The target is 3-dehydroquinate dehydratase from Xanthomonadales.

Target sequence: MSILILQGRHLSSKPLQSHFLLELRGLAAAVGRNLELRPCASLRELVGSLRAARRRRSEFVLLDPGELAPHALAEPEALRQALEELPSAYIEVHDASATTLDDRLRAHAPPLATIVINGDLAMSYRIALGIALRRLSR

Starting binder: RKKYRIALFLQPPGDRSISSARFEEAREYAEKGDPTVVIFINLRSFEDFGLTEEEIEEWMAEIYDAAQEALNA

The two are predicted to dock like this:
Amino acid sequence: MSILILQGRHLSSKPLQSHFLLELRGLAAAVGRNLELRPCASLRELVGSLRAARRRRSEFVLLDPGELAPHALAEPEALRQALEELPSAYIEVHDASATTLDDRLRAHAPPLATIVINGDLAMSYRIALGIALRRLSR
Amino acid sequence: RKKYRIALFLQPPGDRSISSARFEEAREYAEKGDPTVVIFINLRSFEDFGLTEEEIEEWMAEIYDAAQEALNA
């Protein structure tokens, strides 16, 4: 039973610390869930990982597009289709409003929530995980 | 530690004008040193799970509580 975290590119901000990621894994493990974190360096990797979530039977996805979000409008069909085919709910997490996915990409498969905390990606992750775990425990 | 305001915005599917206005408001507060957690909640996602309006209100409260719990940790 797993939650998939797709981590897009963040060249202009500090990377998430390994201690913080370990803390998140502990929170999920306390309720019997495994966190699977997958760094995505390109839009193609992000799309491929979304499609793989079906094969992995991920129960929930935390989507952190980062600096990949502007690239999605140049080739919108693949990401839109991958989101539409996602079998689970997902939450978008952001440290800036500029990285939110365009609503045209999400129109038929909107996220459960989109979280934006200016300059604090770690807290966006923490809140998204909390929501996901509450959702899964119902 | 940082003290965040929590701003929940209900977002109908495809209504980007409301989202854009709320993003600008949140950005303005952040520029003034008022850190804000902005959470957009898409009603279509809850409709797709068959929730009533009452159940949606309960989930909005749970989302707020999850955010508060994370901020207070």

All structures and outcomes here are computed, and none has been checked by experiment.

Q: Binder Phe23 has no steady target contact, Glu62 forms a salt bridge with target Arg138, and Ala67 packs against target Ile127. Should the F23Y, E62Q, A67Y variant bind worse than the starting design?

A: Yes, it is predicted to bind far worse, and it is dropped. No reliable complex emerges, so there are no new contacts to inspect. Tyrosine may be too bulky at 67, but the three mutations cannot be separated.

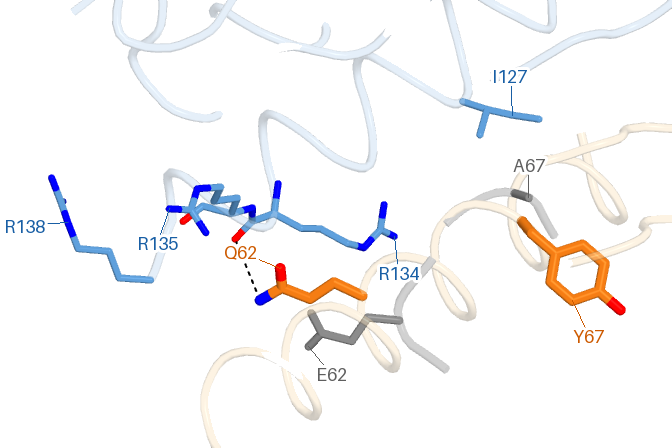
E62Q and A67Y near target Ile127, Arg134, Arg135 and Arg138, with old side chains gray, new ones orange and target residues blue. Only one of the repeated predictions is pictured each time, with dashes for its possible hydrogen bonds; some don't hold up in repeat predictions, and the text doesn't count them.

Q: Arg44, in the binder's second helix, rests against target Pro110. In which direction does R44M shift affinity?

A: Downward; predicted affinity drops, and Arg44 stays. Methionine still packs against Pro110, so the contacts do not explain the loss.

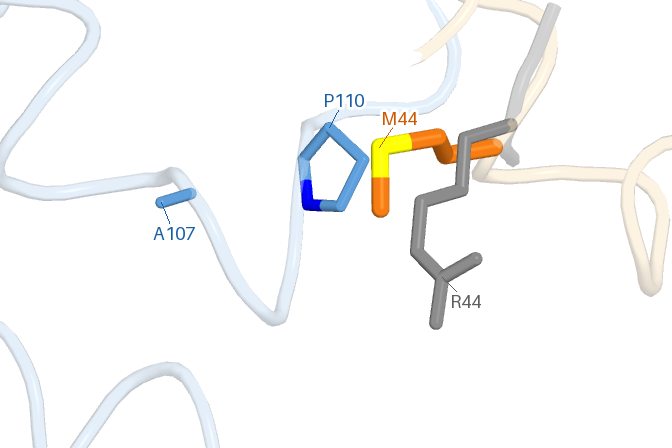
R44M beside target Ala107 and Pro110.

Q: Phe49, in the same helix, only grazes target Ala89 and Arg135. Would F49R hurt the binder's grip?

A: No, predicted binding holds steady, and the variant is not kept. The arginine just brushes target Leu112, and binder Ser45 loses its hydrogen bond to the Pro110 backbone. Neither side chain seems to contribute much at 49 in this setting.

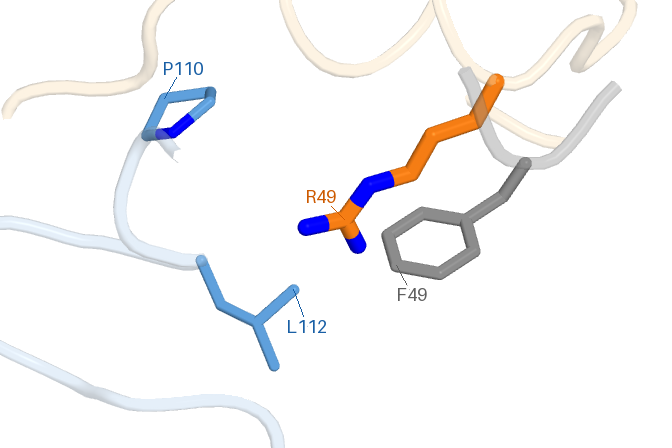
F49R near target Pro110 and Leu112, with the old binder laid onto the new pose.

Q: In the binder's third helix, Glu62 pairs with target Arg138, and Ala66 packs against target Ile131 and Arg134. Do E62W and A66Q damage binding?

A: They do; modelled binding suffers, so both are discarded. Trp62 lies against target Gly130, Ile131 and Arg134, while Gln66 finds no steady partner. The new packing may not repay the lost salt bridge and the loss of a compact, nonpolar contact at 66.

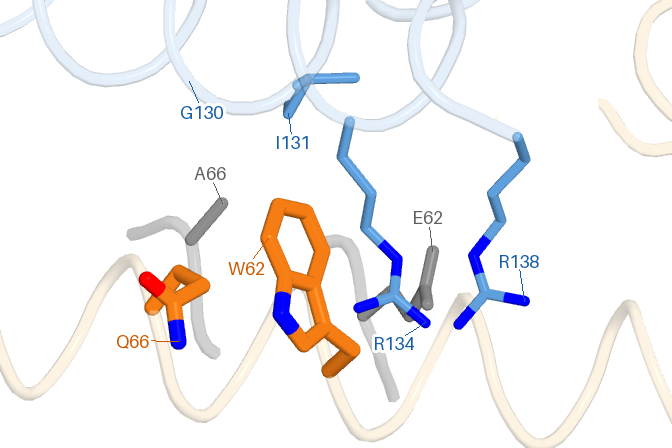
E62W and A66Q with target Gly130, Ile131, Arg134 and Arg138.

Q: Asn42, on the binder's second strand, packs against target Pro110. After N42H, does the binder hold the target more or less avidly?

A: More avidly, the prediction says, making this the best design so far. His42 packs along target Pro110, Pro111, Leu112 and Ala113, pairs its backbone with Leu112, and hydrogen-bonds to Thr114. Its ring offers both a flat packing surface and polar nitrogens, which probably suits this junction of loop and strand. Elsewhere, binder Ile18 gains contacts with target Asp103 and Thr114.

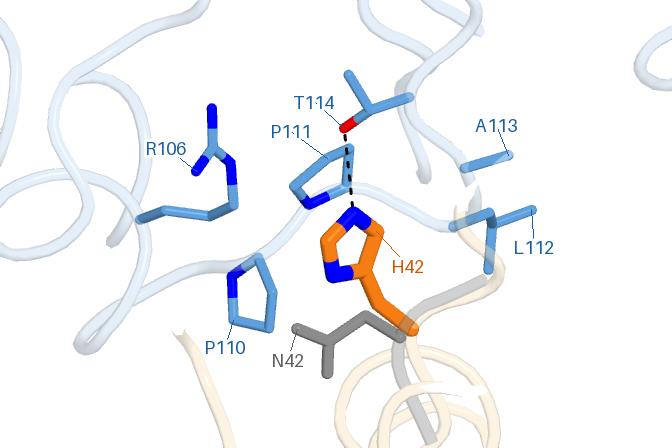
N42H with target Arg106 and the stretch from Pro110 to Thr114.

Q: In the third helix, binder Glu58 now forms a salt bridge with target Arg138, and Ala67 sits against target Ile127. Do E58I and A67G improve binding?

A: No, predicted binding is far worse, and neither is kept. Both new residues hardly reach those partners. Isoleucine cannot pair with a charge, and glycine removes a packing methyl group and tends to loosen helices, so either could be responsible.

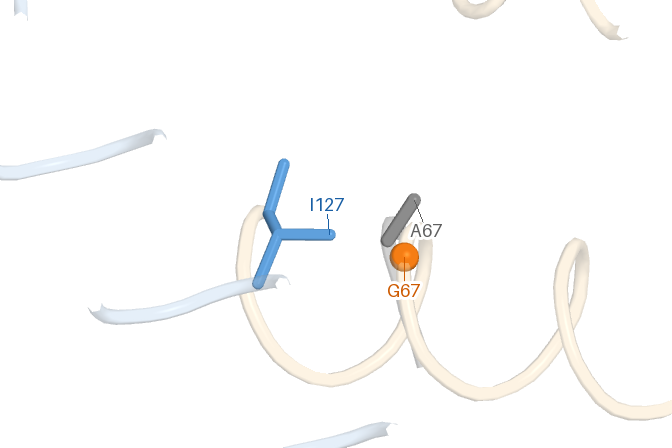
A67G beside target Ile127.

Q: Binder loop residue Ile18 packs against target Arg106 and Thr114, with a backbone hydrogen bond to Asp103, while terminal Ala73 skims target Arg126. Should the I18T, A73E variant bind worse than the best design so far?

A: No, it should bind about equally, by prediction, and is set aside. Thr18 has no steady contact, while Glu73 forms a salt bridge with Arg126. The effects may cancel, or both may be minor.

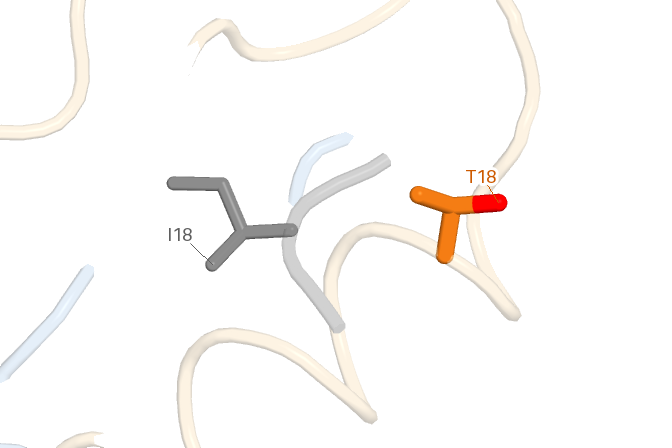
I18T, with the old binder laid onto the new pose and no target residue close enough to draw.

Q: Binder His42 lines target residues Pro110 to Thr114, Phe46 packs against target Leu112, and Ala73 lightly touches target Arg126. Which way do H42Q, F46Y and A73E move affinity?

A: Downward; computed affinity falls, and the variant is dropped. Gln42 has only a backbone hydrogen bond with Thr114, and Tyr46 has no steady contact. Glu73 again pairs with Arg126, but that apparently cannot make up for the packing lost around Leu112.

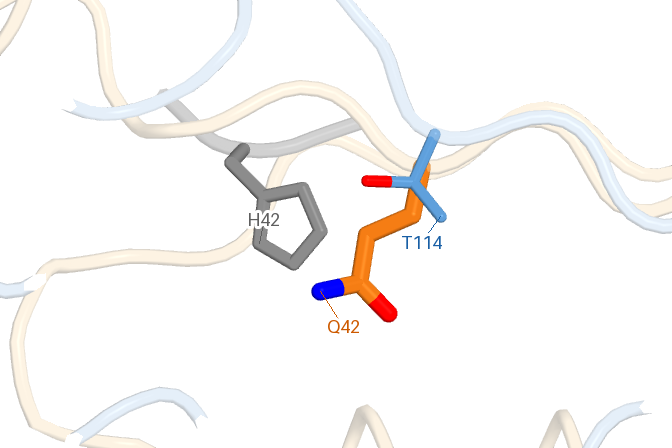
H42Q near target Thr114, with the old binder laid onto the new pose.

Q: Binder Ile18 contacts target Asp103, Arg106 and Thr114, while Asp65 in the third helix just reaches target Arg134. Would I18K with D65N weaken the grip?

A: No, binding is expected to hold steady, and neither is adopted. Lys18 has no lasting contact, and Asn65 remains marginal. Ile18 has now been replaced twice without a net cost, suggesting that its contacts are dispensable.

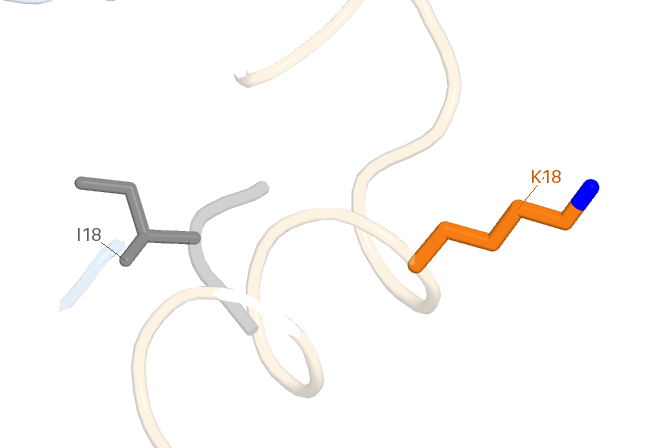
I18K, with the old binder laid onto the new pose and no target residue within drawing range.

Q: Binder loop residue Ser17 rests on target Asp103. Ser45, in the second helix, packs against target Pro110 and Leu112 and hydrogen-bonds to the Pro110 backbone. Do S17A and S45A damage binding?

A: They don't; predicted binding is stable, though the variant is not carried forward. Both alanines preserve the packing, so the hydrogen bond from Ser45 seems to matter little.

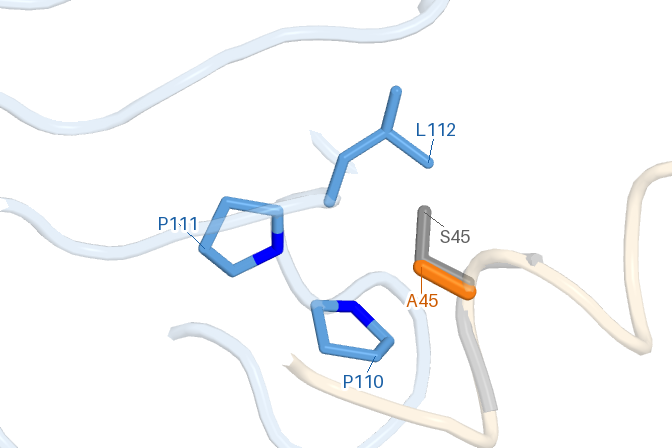
S45A with target Pro110, Pro111 and Leu112.

Q: Phe23, in the binder's first helix, now packs against target Ser97 and Val116, and Ala70, in the third, against target Arg126 and Ile127. After F23Y and A70S, is binding more or less avid?

A: Less avid in the model, so both are dropped. Tyr23 packs against Ser97 and hydrogen-bonds to its backbone but leaves Val116, while Ser70 keeps the same neighbors. A hydroxyl beside nonpolar Ile127 may be unfavorable, but either mutation could account for the decline.

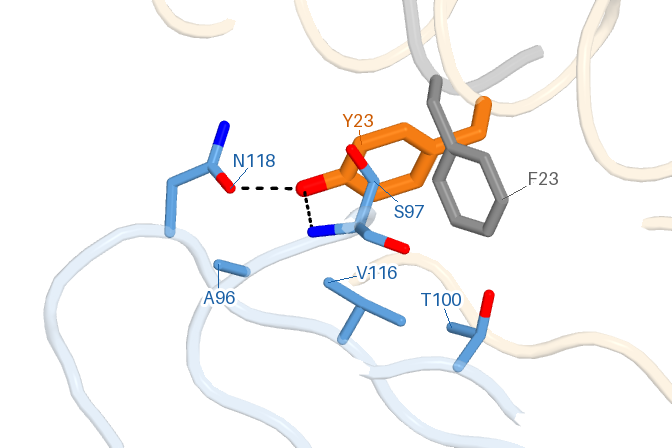
F23Y with target Ala96, Ser97, Thr100, Val116 and Asn118.

Q: Binder Ser17 touches target Asp103, and Ala70 lies against target Arg126 and Ile127. Do S17E and A70I strengthen binding?

A: No, predicted binding weakens, and the variant is discarded. Glu17 loses contact with Asp103, possibly through repulsion between the two acids. Ile70 reaches no new partner, so its extra bulk may only crowd the site.

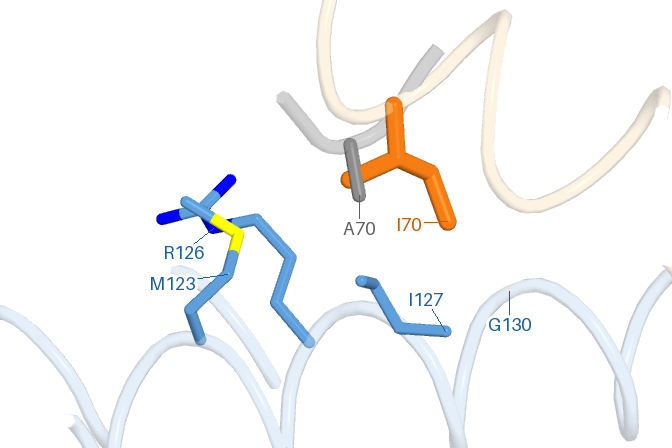
A70I with target Met123, Arg126, Ile127 and Gly130.

Q: Binder loop residue Arg16 packs against target Ala107 and hydrogen-bonds to its backbone, His42 lines target Pro110 to Thr114, and Glu69 pairs with target Arg134. Should the R16Y, H42V, E69Y variant bind worse than the best design so far?

A: Yes, far worse by prediction, and it is not kept. The complex cannot be modelled with confidence. All three mutations remove side chains that made polar contacts, and no single one can be blamed.

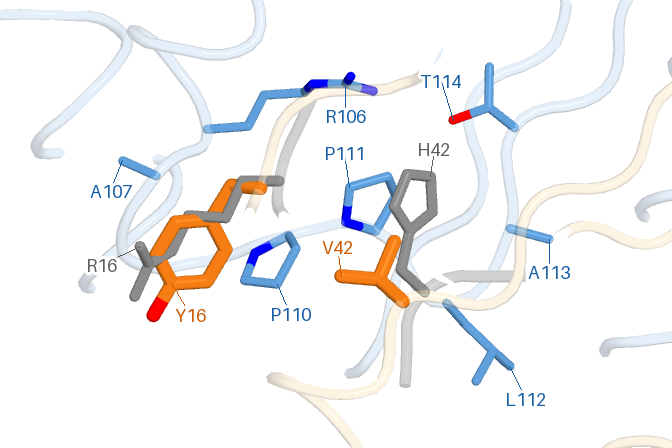
H42V and R16Y near target Arg106, Ala107 and Pro110 to Thr114.

Q: Binder Phe23 packs against target Ser97 and Val116, and Phe49 now lies against target Ser88, Ala89 and Arg135. In which direction do F23K and F49R shift affinity?

A: Upward; predicted affinity rises, and this becomes the best design so far. Arg49 hydrogen-bonds to the Ser88 backbone and packs against Ala89, despite the like charge of Arg135 nearby. Lys23 only brushes target Thr100, Leu101 and Asp103, whose negative charge may suit it. F49R alone made no difference earlier, but that binder lacked His42, so the credit remains unassigned.

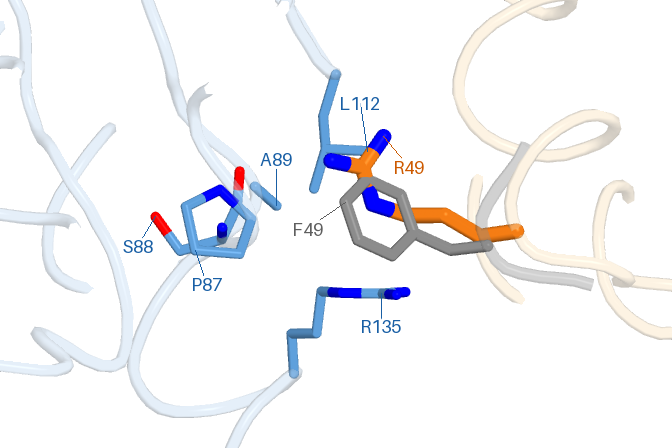
F49R with target Pro87, Ser88, Ala89, Leu112 and Arg135.

Q: Phe40, on the binder's second strand, packs against target Thr114 and pairs with its backbone, while Ala66 touches target Ile131 and Arg134. Would F40W with A66V hurt the grip?

A: No, it is predicted to improve, and both join the best design so far. Trp40 retains the backbone pairing, and Val66 adds target Gly130 to its neighbors. Valine plausibly fills the hollow left by glycine's missing side chain, though tryptophan may contribute too.

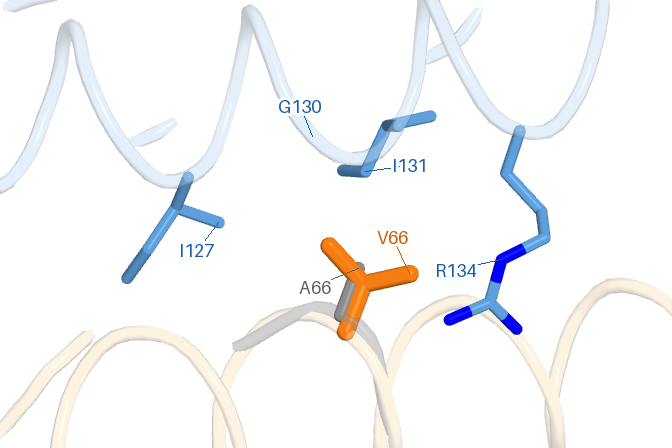
A66V with target Ile127, Gly130, Ile131 and Arg134.

Q: Glu31, in the binder's first helix, grazes target Asn118, and Val66 nestles against target Gly130, Ile131 and Arg134. Do E31H and V66Y damage binding?

A: They do; computed binding suffers badly, and both are dropped. His31 has no steady contact, and Tyr66 lies against target Ile127, Gly130 and Arg134 but loses Ile131. Since Glu31 did little at the interface, the likelier cause is a ring too large for the hollow.

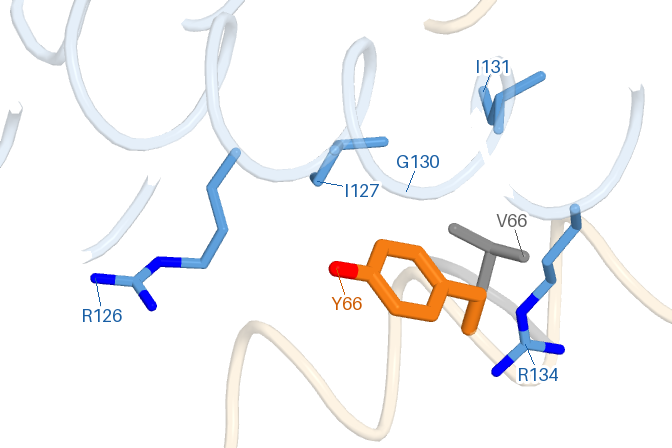
V66Y with target Arg126, Ile127, Gly130, Ile131 and Arg134.

Q: In the binder's first helix, Arg27 just reaches target Ser97 and Ala30 just reaches target Asn118. Ser45 packs against target Pro110 and Leu112, hydrogen-bonding to the Pro110 backbone. After R27E, A30L and S45A, is binding more or less avid?

A: More avid, the model suggests, and all three are kept. Glu27 hydrogen-bonds to Ser97. Leu30 packs against target Val116 and Asn118, with a backbone hydrogen bond to Asn118, while Ala45 preserves the old packing. S45A was part of a neutral variant earlier, so the gain probably comes from the first helix.

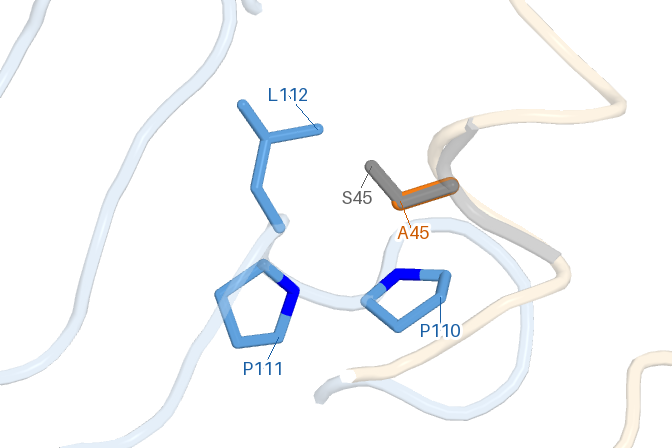
S45A against target Pro110, Pro111 and Leu112.

The overall best design carries F23K, R27E, A30L, F40W, N42H, S45A, F49R and A66V. It is predicted, with a confident interface, to bind far better than the start.

Final binder: RKKYRIALFLQPPGDRSISSARKEEAEEYLEKGDPTVVIWIHLRAFEDRGLTEEEIEEWMAEIYDVAQEALNA

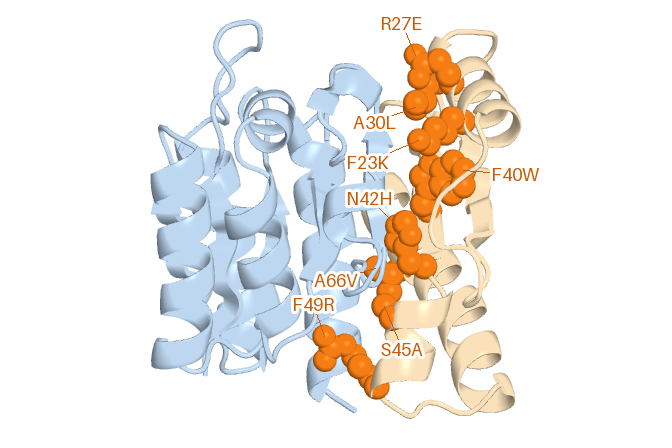
The final complex, with the target pale blue, the binder pale orange and side chains that differ from the start as orange spheres.

The predictions favor a binder strand that pairs its backbone with the target's, through positions 38, 40 and 42 against target Val116, Thr114 and Leu112. Histidine at 42 is the only gain traced to a single mutation. Nonpolar binder residues Val37, Ile39 and Phe46 cover target Ile117, Ile115 and Leu112, and arginine is preferred over methionine at 44.

Along the target helix from Met123 to Arg138, the models favor a close, nonpolar fit, with binder Ile63 and Leu71, valine at 66, and alanine at 67 and 70. Binder Trp59 packs against the target's arginines, and Glu62 and Glu69 pair with Arg134. At the margins, the favored design sets Lys23 in a salt bridge with target Asp103, Glu27 by Ser97, Leu30 against Val116 and Arg49 by Ser88.

The predictions argue against glutamine or tyrosine at binder position 66, glycine or tyrosine at 67, serine or isoleucine at 70, replacing His42, and removing the acids that face the target's arginines. Each of these warnings comes from variants with several mutations, so the individual causes remain inferred.